Editing a minibinder against an actinomycete LuxR-type helix-turn-helix protein

Target, an HTH LuxR-type domain-containing protein from Actinomycetes: MPGWGMTTKLTFPLALSEAAATRIPRPILASLPDEAPGTDPLAGLGARELEVLERLALGHRNRTIAQELHISESTVKFHVANILTKLSVGSRGEAAAFFHSAAV

Starting binder, 68 residues: SNNKGKLTEAEDRQIFAEVTAGTEDSLRAGLDKDAIIDKLRRFIEENEDFSDELRRRLRDYIERIKAQ

The site centred on the target helix carrying S74, T75, F78, H79, T85 and K86, with the H70–S72 loop and R48 nearby. The binder's first helix presented Q14, I15, E18 and V19, its second presented K39, L40 and F43, and loop residues L31, N47 and F50 added contacts. All structures and binding effects here are computed predictions, not experimental findings.

Each design edited the best binder so far, called the template, and was compared with it. Residues belong to the binder unless marked as the target's.

Q14M/N47K was predicted to weaken binding greatly, and no reliable complex emerged. Q14 had hydrogen-bonded to the backbone of target H70 and rested against target I71, while N47 had hydrogen-bonded to target S74. Methionine cannot replace an amide's hydrogen bonding, and lysine adds length and charge, so either edit could have been responsible.

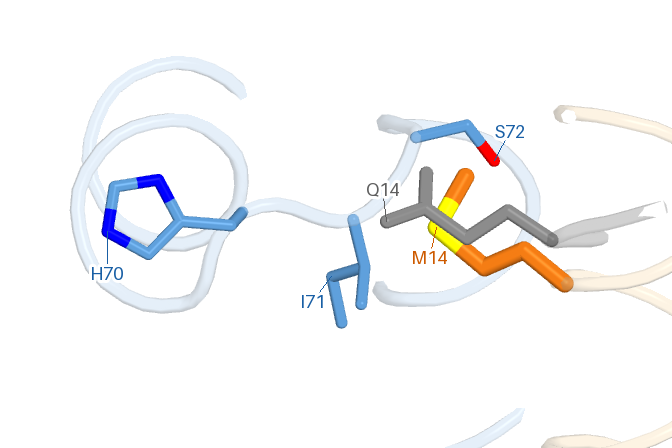
Q14M beside target H70, I71 and S72, with the old side chain gray, the new one orange and target residues blue. Dashes in these pictures mark polar contacts in a single prediction; only those that persist from model to model count as bonds in the text.

S26R/A29L was also expected to hurt badly, leaving the binder's placement uncertain. S26 had only grazed target E49, N82 and K86, and A29 had no consistent partner. Lost contacts explain little here, though a long, positive arginine may have been awkward near the target's lysine.

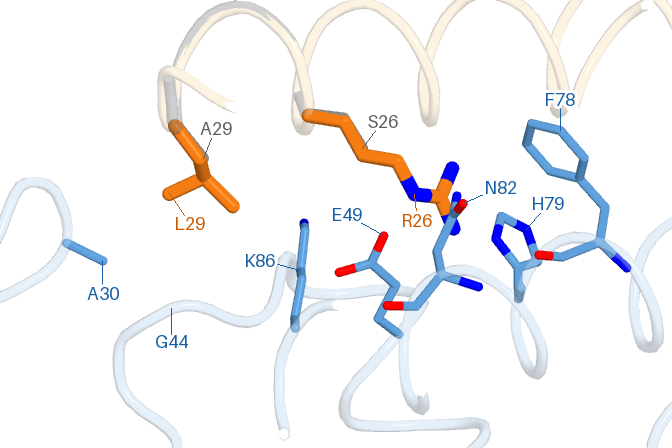
S26R/A29L overlaid on the template's pose, near target G44, E49, N82 and K86.

With Q14M/E18D, predicted binding diminished sharply and no dependable pose remained. E18 had formed a salt bridge with target R48, hydrogen-bonded to target H79 and lain against target I71 and T75. Aspartate keeps the charge but is one carbon shorter and may not have reached. Q14M confounded that reading.

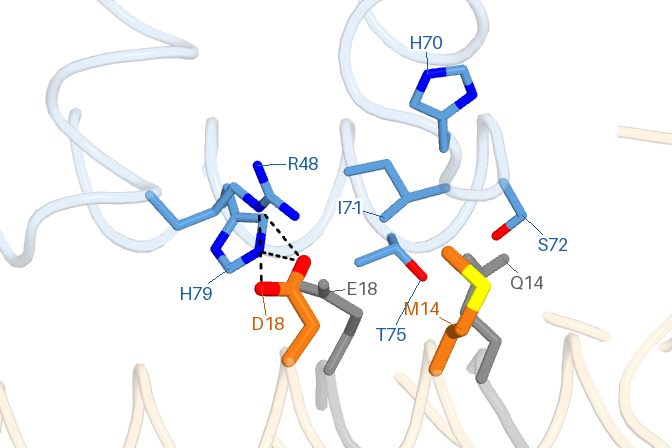
Q14M/E18D among target R48, H70, I71, T75 and H79.

T23S/L31F was predicted to strengthen binding and became the template. In the loop between the binder's helices, L31 had touched target K86, whereas F31 covered target G44 as well. A flat ring suits the exposed backbone at a glycine and the hydrocarbon stem of a lysine. Position 23 skimmed target F78 before and after, so L31F looked the likelier contributor. Elsewhere, K39 gained contact with target N82, and N47 lost its hydrogen bond to target S74.

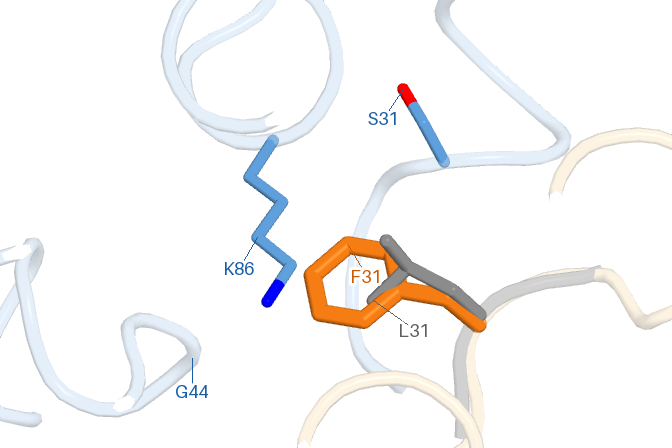
L31F near target G44 and K86, with the old binder overlaid on the new pose.

A steep fall in binding was predicted for E18Y/F31M, which could not be placed reliably. Tyrosine removed the charge paired with target R48 and put a bulky ring in its place. Methionine gave up the aromatic face that had covered target G44 and K86. Both were plausible costs.

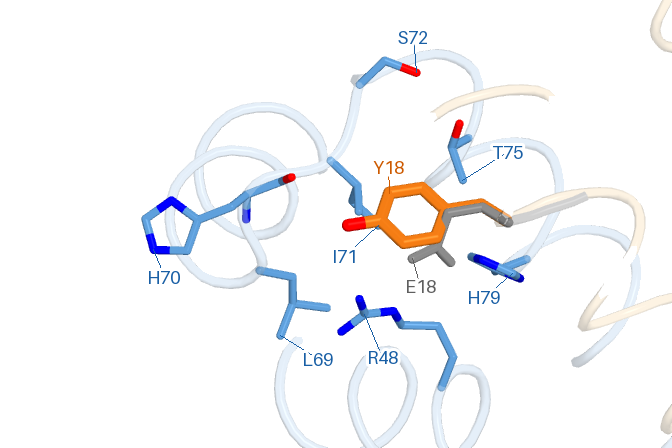
E18Y overlaid on the template's pose, near target R48, I71, T75 and H79.

G22S/D25E/A29M was expected to boost binding, and these edits to the first helix were carried into the new template. G22 had hardly reached target E49, but serine supplied a hydroxyl that hydrogen-bonded to it. E25 lay against target G46, as D25 had. A29 had just brushed target G44, while the longer, flexible methionine settled over target G44 and L45. The added hydrogen bond and nonpolar coverage may have outweighed the loss of E18's bond to target H79, although no edit was tested alone.

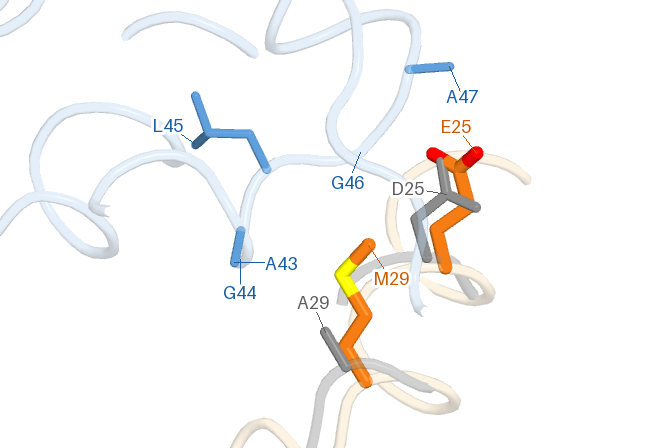
D25E/A29M along the target stretch from A43 to A47.

N2P/S26N/I36V left predicted binding essentially unchanged, so the template was kept. Positions 2 and 36 had no lasting target contact before or after. S26 hydrogen-bonded to target K86 in the template, and asparagine, another small polar residue, preserved that bond.

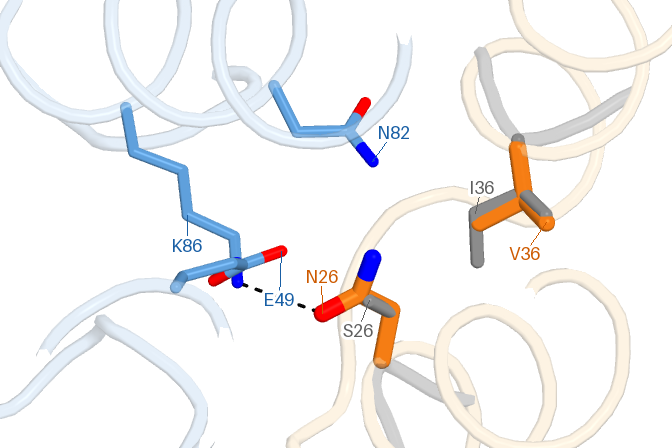
S26N/I36V with target E49, N82 and K86, the old binder overlaid on the new pose.

S26N/D32P/F43L was predicted to weaken binding. N26 bonded to target E49 as well as K86, and position 32 stayed clear of the target. L43 still met target S74 and F78, but without phenylalanine's ring. K39 shifted from target T85 to F78 and A81, and N47 regained its bond to target S74. The extra hydrogen bonds apparently did not compensate.

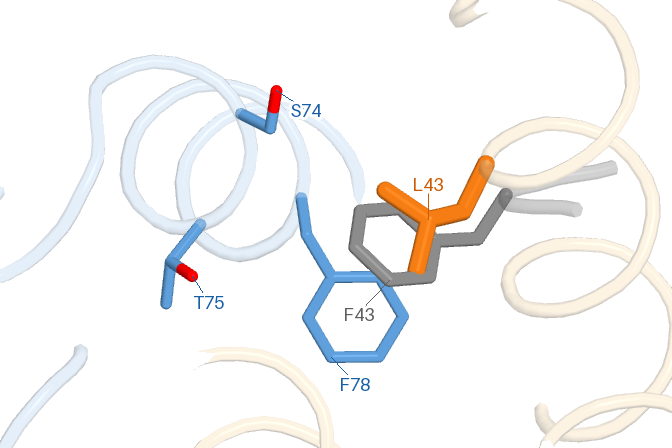
F43L beside target S74, T75 and F78.

S26N/F43L was likewise expected to hurt, so the decline did not require D32P. N26 again bonded to target E49 and K86, while L43 kept only target F78. K39 traded target T85 for A81, and N47 bonded to target S74. Since S26N had been tolerated earlier, F43L was the likelier cause, perhaps because leucine covers the target's F78 ring less well.

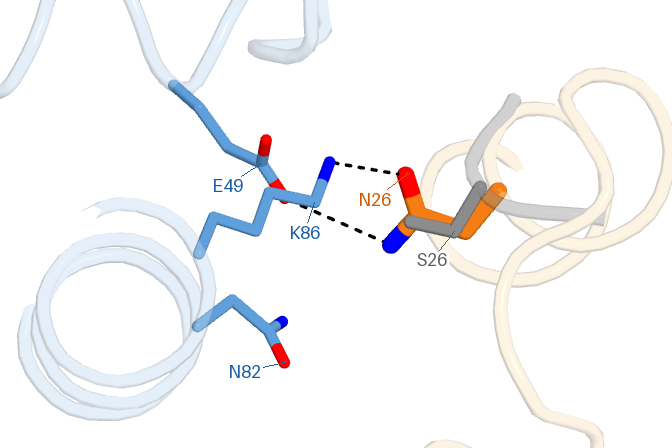
S26N near target E49, N82 and K86.

For E25R/F31L, the prediction was much weaker binding. R25 still lay on target G46 but reversed the charge, and L31 kept target K86 while losing G44. New hydrogen bonds, from E18 to target H79 and S22 to target N82, did not rescue it. The result fitted a useful role for the F31 ring, though the charge reversal may have mattered too.

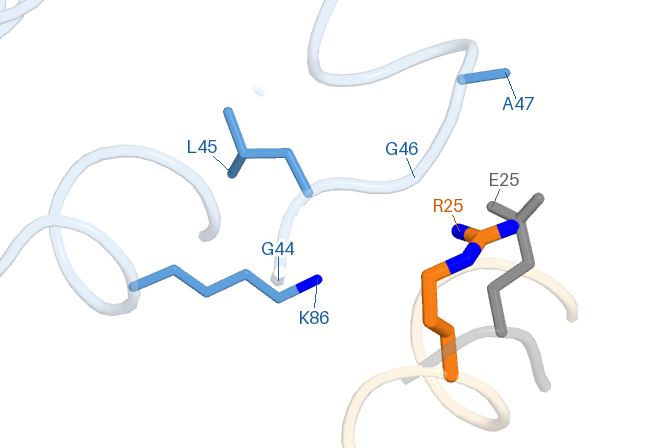
E25R near target G44, L45, G46, A47 and K86.

Q14N/V19Y/F43S was predicted to diminish binding. The shorter N14 kept contact with target I71 but lost the bond to target H70's backbone. S43 scarcely reached target F78 and no longer covered S74. Y19 added target T75 to valine's contact with target F78, and E18 bonded to target H79, but those gains seemingly fell short of the losses.

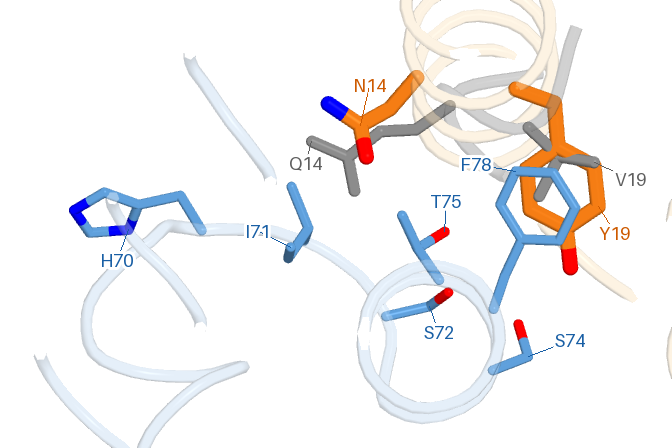
Q14N/V19Y with target H70, I71, S74, T75 and F78.

Binding was expected to suffer heavily with Q14M/E25L/F43N, which produced no trustworthy complex. The edits removed the amide bonded to target H70, the acid beside target G46 and the ring against target S74 and F78. Q14M had accompanied large predicted losses before, but always with other edits.

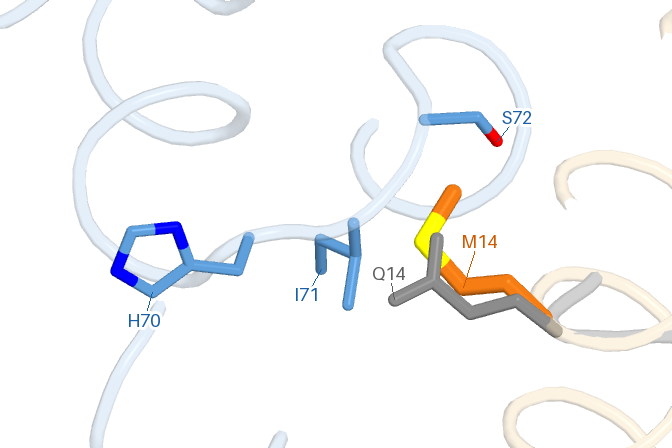
Q14M overlaid on the template's pose, beside target H70, I71 and S72.

Q14W/F43A was predicted to weaken binding drastically, again without a settled pose. Tryptophan may have been too bulky for glutamine's place against target H70 and I71. Alanine is too short to replace the ring on target F78, in keeping with the poor showing of other smaller residues at 43.

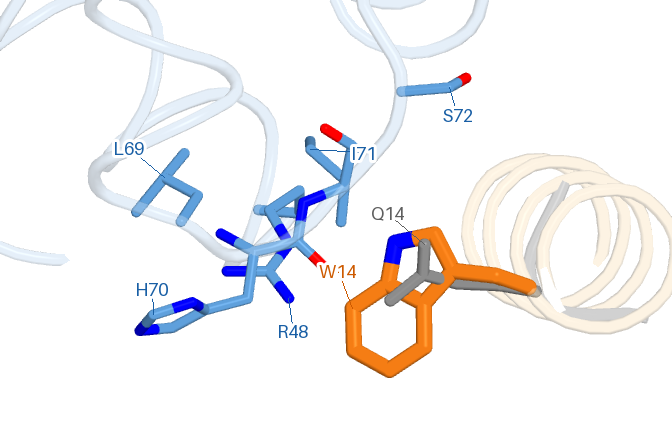
Q14W overlaid on the template's pose, near target R48, H70 and I71.

I15R/L40R brought a large predicted drop in binding, and the binder's position became uncertain. I15 had rested on target S72 and L40 on target F78. Arginines at these nonpolar contacts probably introduced charges that were costly to bury, and may also have disturbed the binder's own packing.

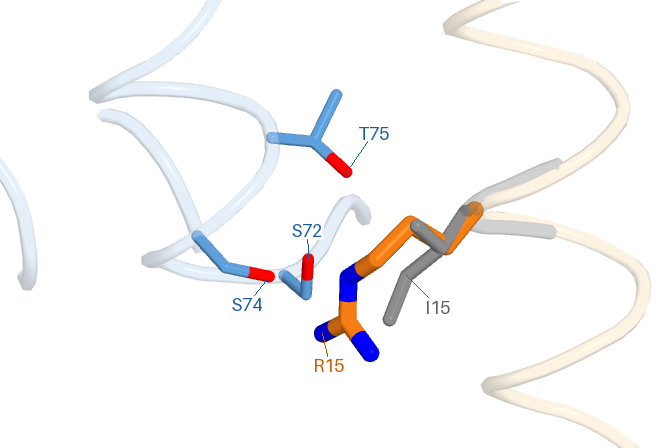
I15R overlaid on the template's pose, near target S72, S74 and T75.

I15V/K39Q/F50Y was expected to hurt binding. Valine, one carbon smaller, only brushed target S72 and T75, where isoleucine had sat against target S72. Q39 hydrogen-bonded to target T85 in place of lysine's packing contact, and Y50 added a hydrogen bond to target S74 while still resting on it. New polar bonds may gain little when they merely replace bonds to water, so the looser fit at 15 could have dominated.

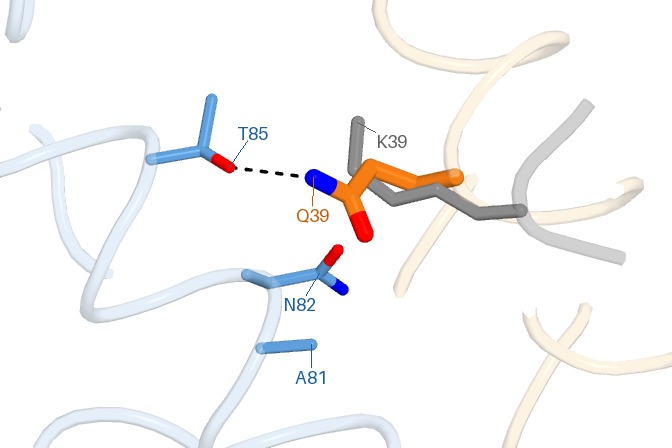
K39Q near target A81, N82 and T85.

M29V/K39Y/N47V was predicted to diminish binding severely and gave no credible pose. Valine lacks the reach that let M29 cover target G44 and L45, and it is less comfortable in a helix. Tyrosine put a rigid ring where flexible K39 had met target T85. N47 had only grazed target S74, so its contacts offered little explanation.

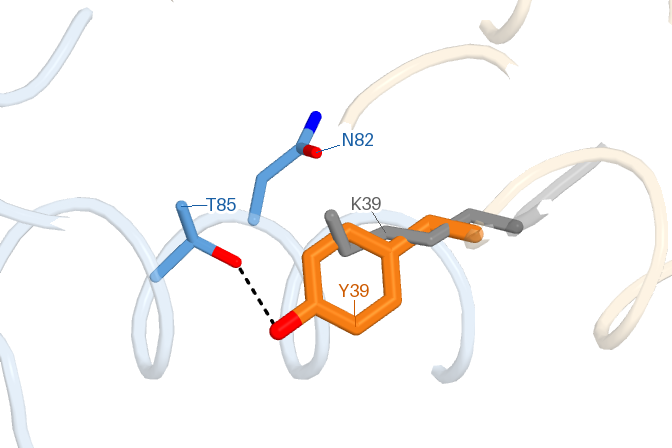
K39Y beside target N82 and T85.

Far weaker binding was predicted for E18Q/E25D/F50Y, whose placement was also unreliable. Glutamine matches glutamate's size but cannot form a salt bridge with target R48, which suggested that the charge mattered. However, the shorter acid beside target G46 and the added hydroxyl near target S74 could have shared the blame.

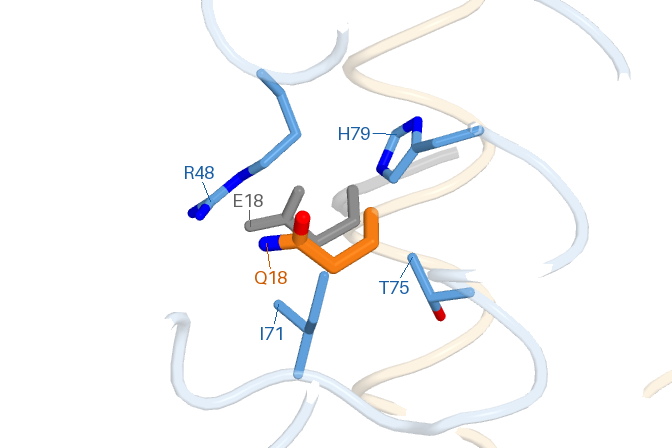
E18Q among target R48, I71, T75 and H79.

E18A/E25L/M29H was expected to hurt greatly, and no convincing complex formed. Alanine removed both the charge facing target R48 and the stem lying on target I71 and T75. Leucine replaced the acid by target G46, and histidine put a polar ring where methionine had covered target G44 and L45. The effects could not be separated.

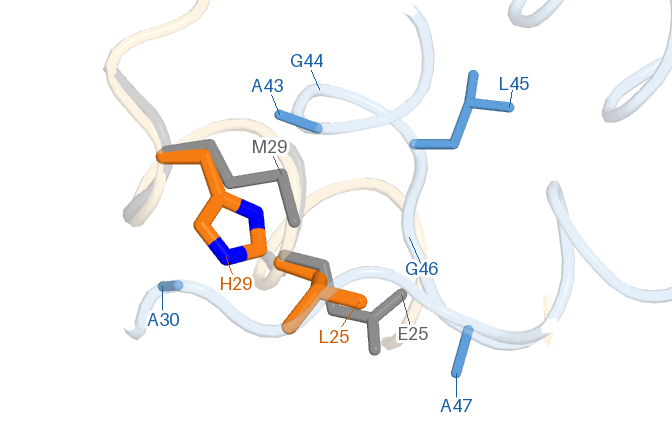
E25L/M29H overlaid on the template's pose, along target A43 to A47.

V19I/E25D/K39V was predicted to weaken binding substantially. I19 touched target T75 in addition to F78, D25 all but lost target G46, and V39 met target F78 and A81 instead of T85. Shortening 25 and 39 may have loosened the interface, but the contacts alone did not explain so large a drop, especially as D25 had reached target G46 in earlier templates.

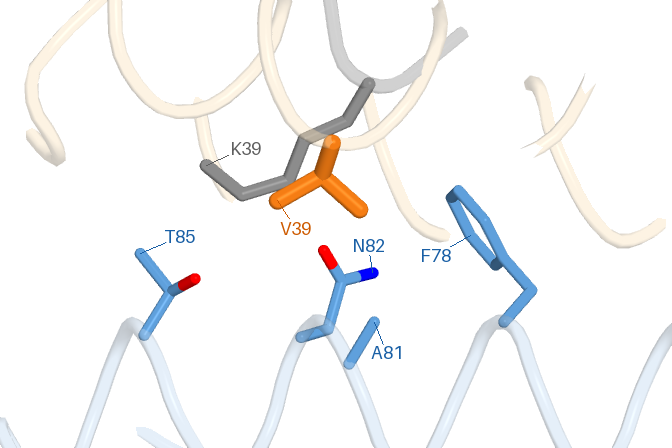
K39V near target F78, A81, N82 and T85.

The best design overall combined T23S/L31F with G22S/D25E/A29M. It was predicted to bind far more strongly than the starting binder, with a confidently modelled interface.

Final binder: SNNKGKLTEAEDRQIFAEVTASSEESLRMGFDKDAIIDKLRRFIEENEDFSDELRRRLRDYIERIKAQ

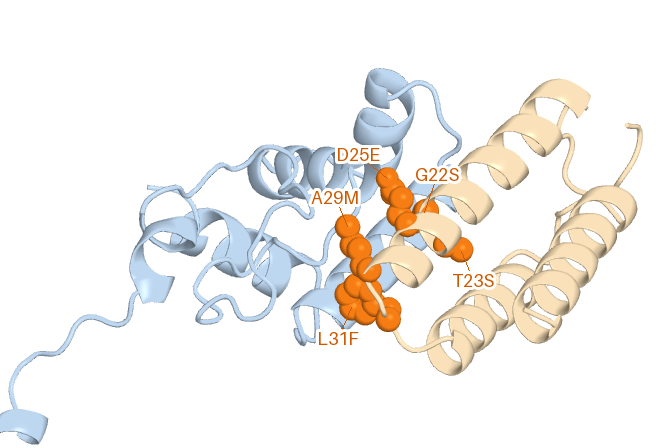
The final complex, with the target pale blue, the binder pale orange and side chains changed from the start shown as orange spheres.

The predictions favored a glutamate at binder position 18 to pair with target R48, and a glutamine at 14 long enough to reach the backbone of target H70. Around target S72, S74 and F78, they favored nonpolar packing from I15, V19, L40, F50 and especially the F43 ring. At the target's G44–G46 loop, the preferred side chains were a long E25, a flexible nonpolar M29 and an aromatic F31 that also lay on target K86. Small polar residues suited 22 and 26, facing target E49 and K86, with either serine or asparagine tolerated at 26. Lysine remained the choice at 39, beside target T85.

The predictions argued against replacing Q14 or E18, shrinking F43 or K39, putting arginine at 15, 25, 26 or 40, and expecting extra hydrogen bonds to make up for lost packing. Because every design combined edits, these preferences are inferences, best supported where a pattern recurred, as at 14, 18 and 43.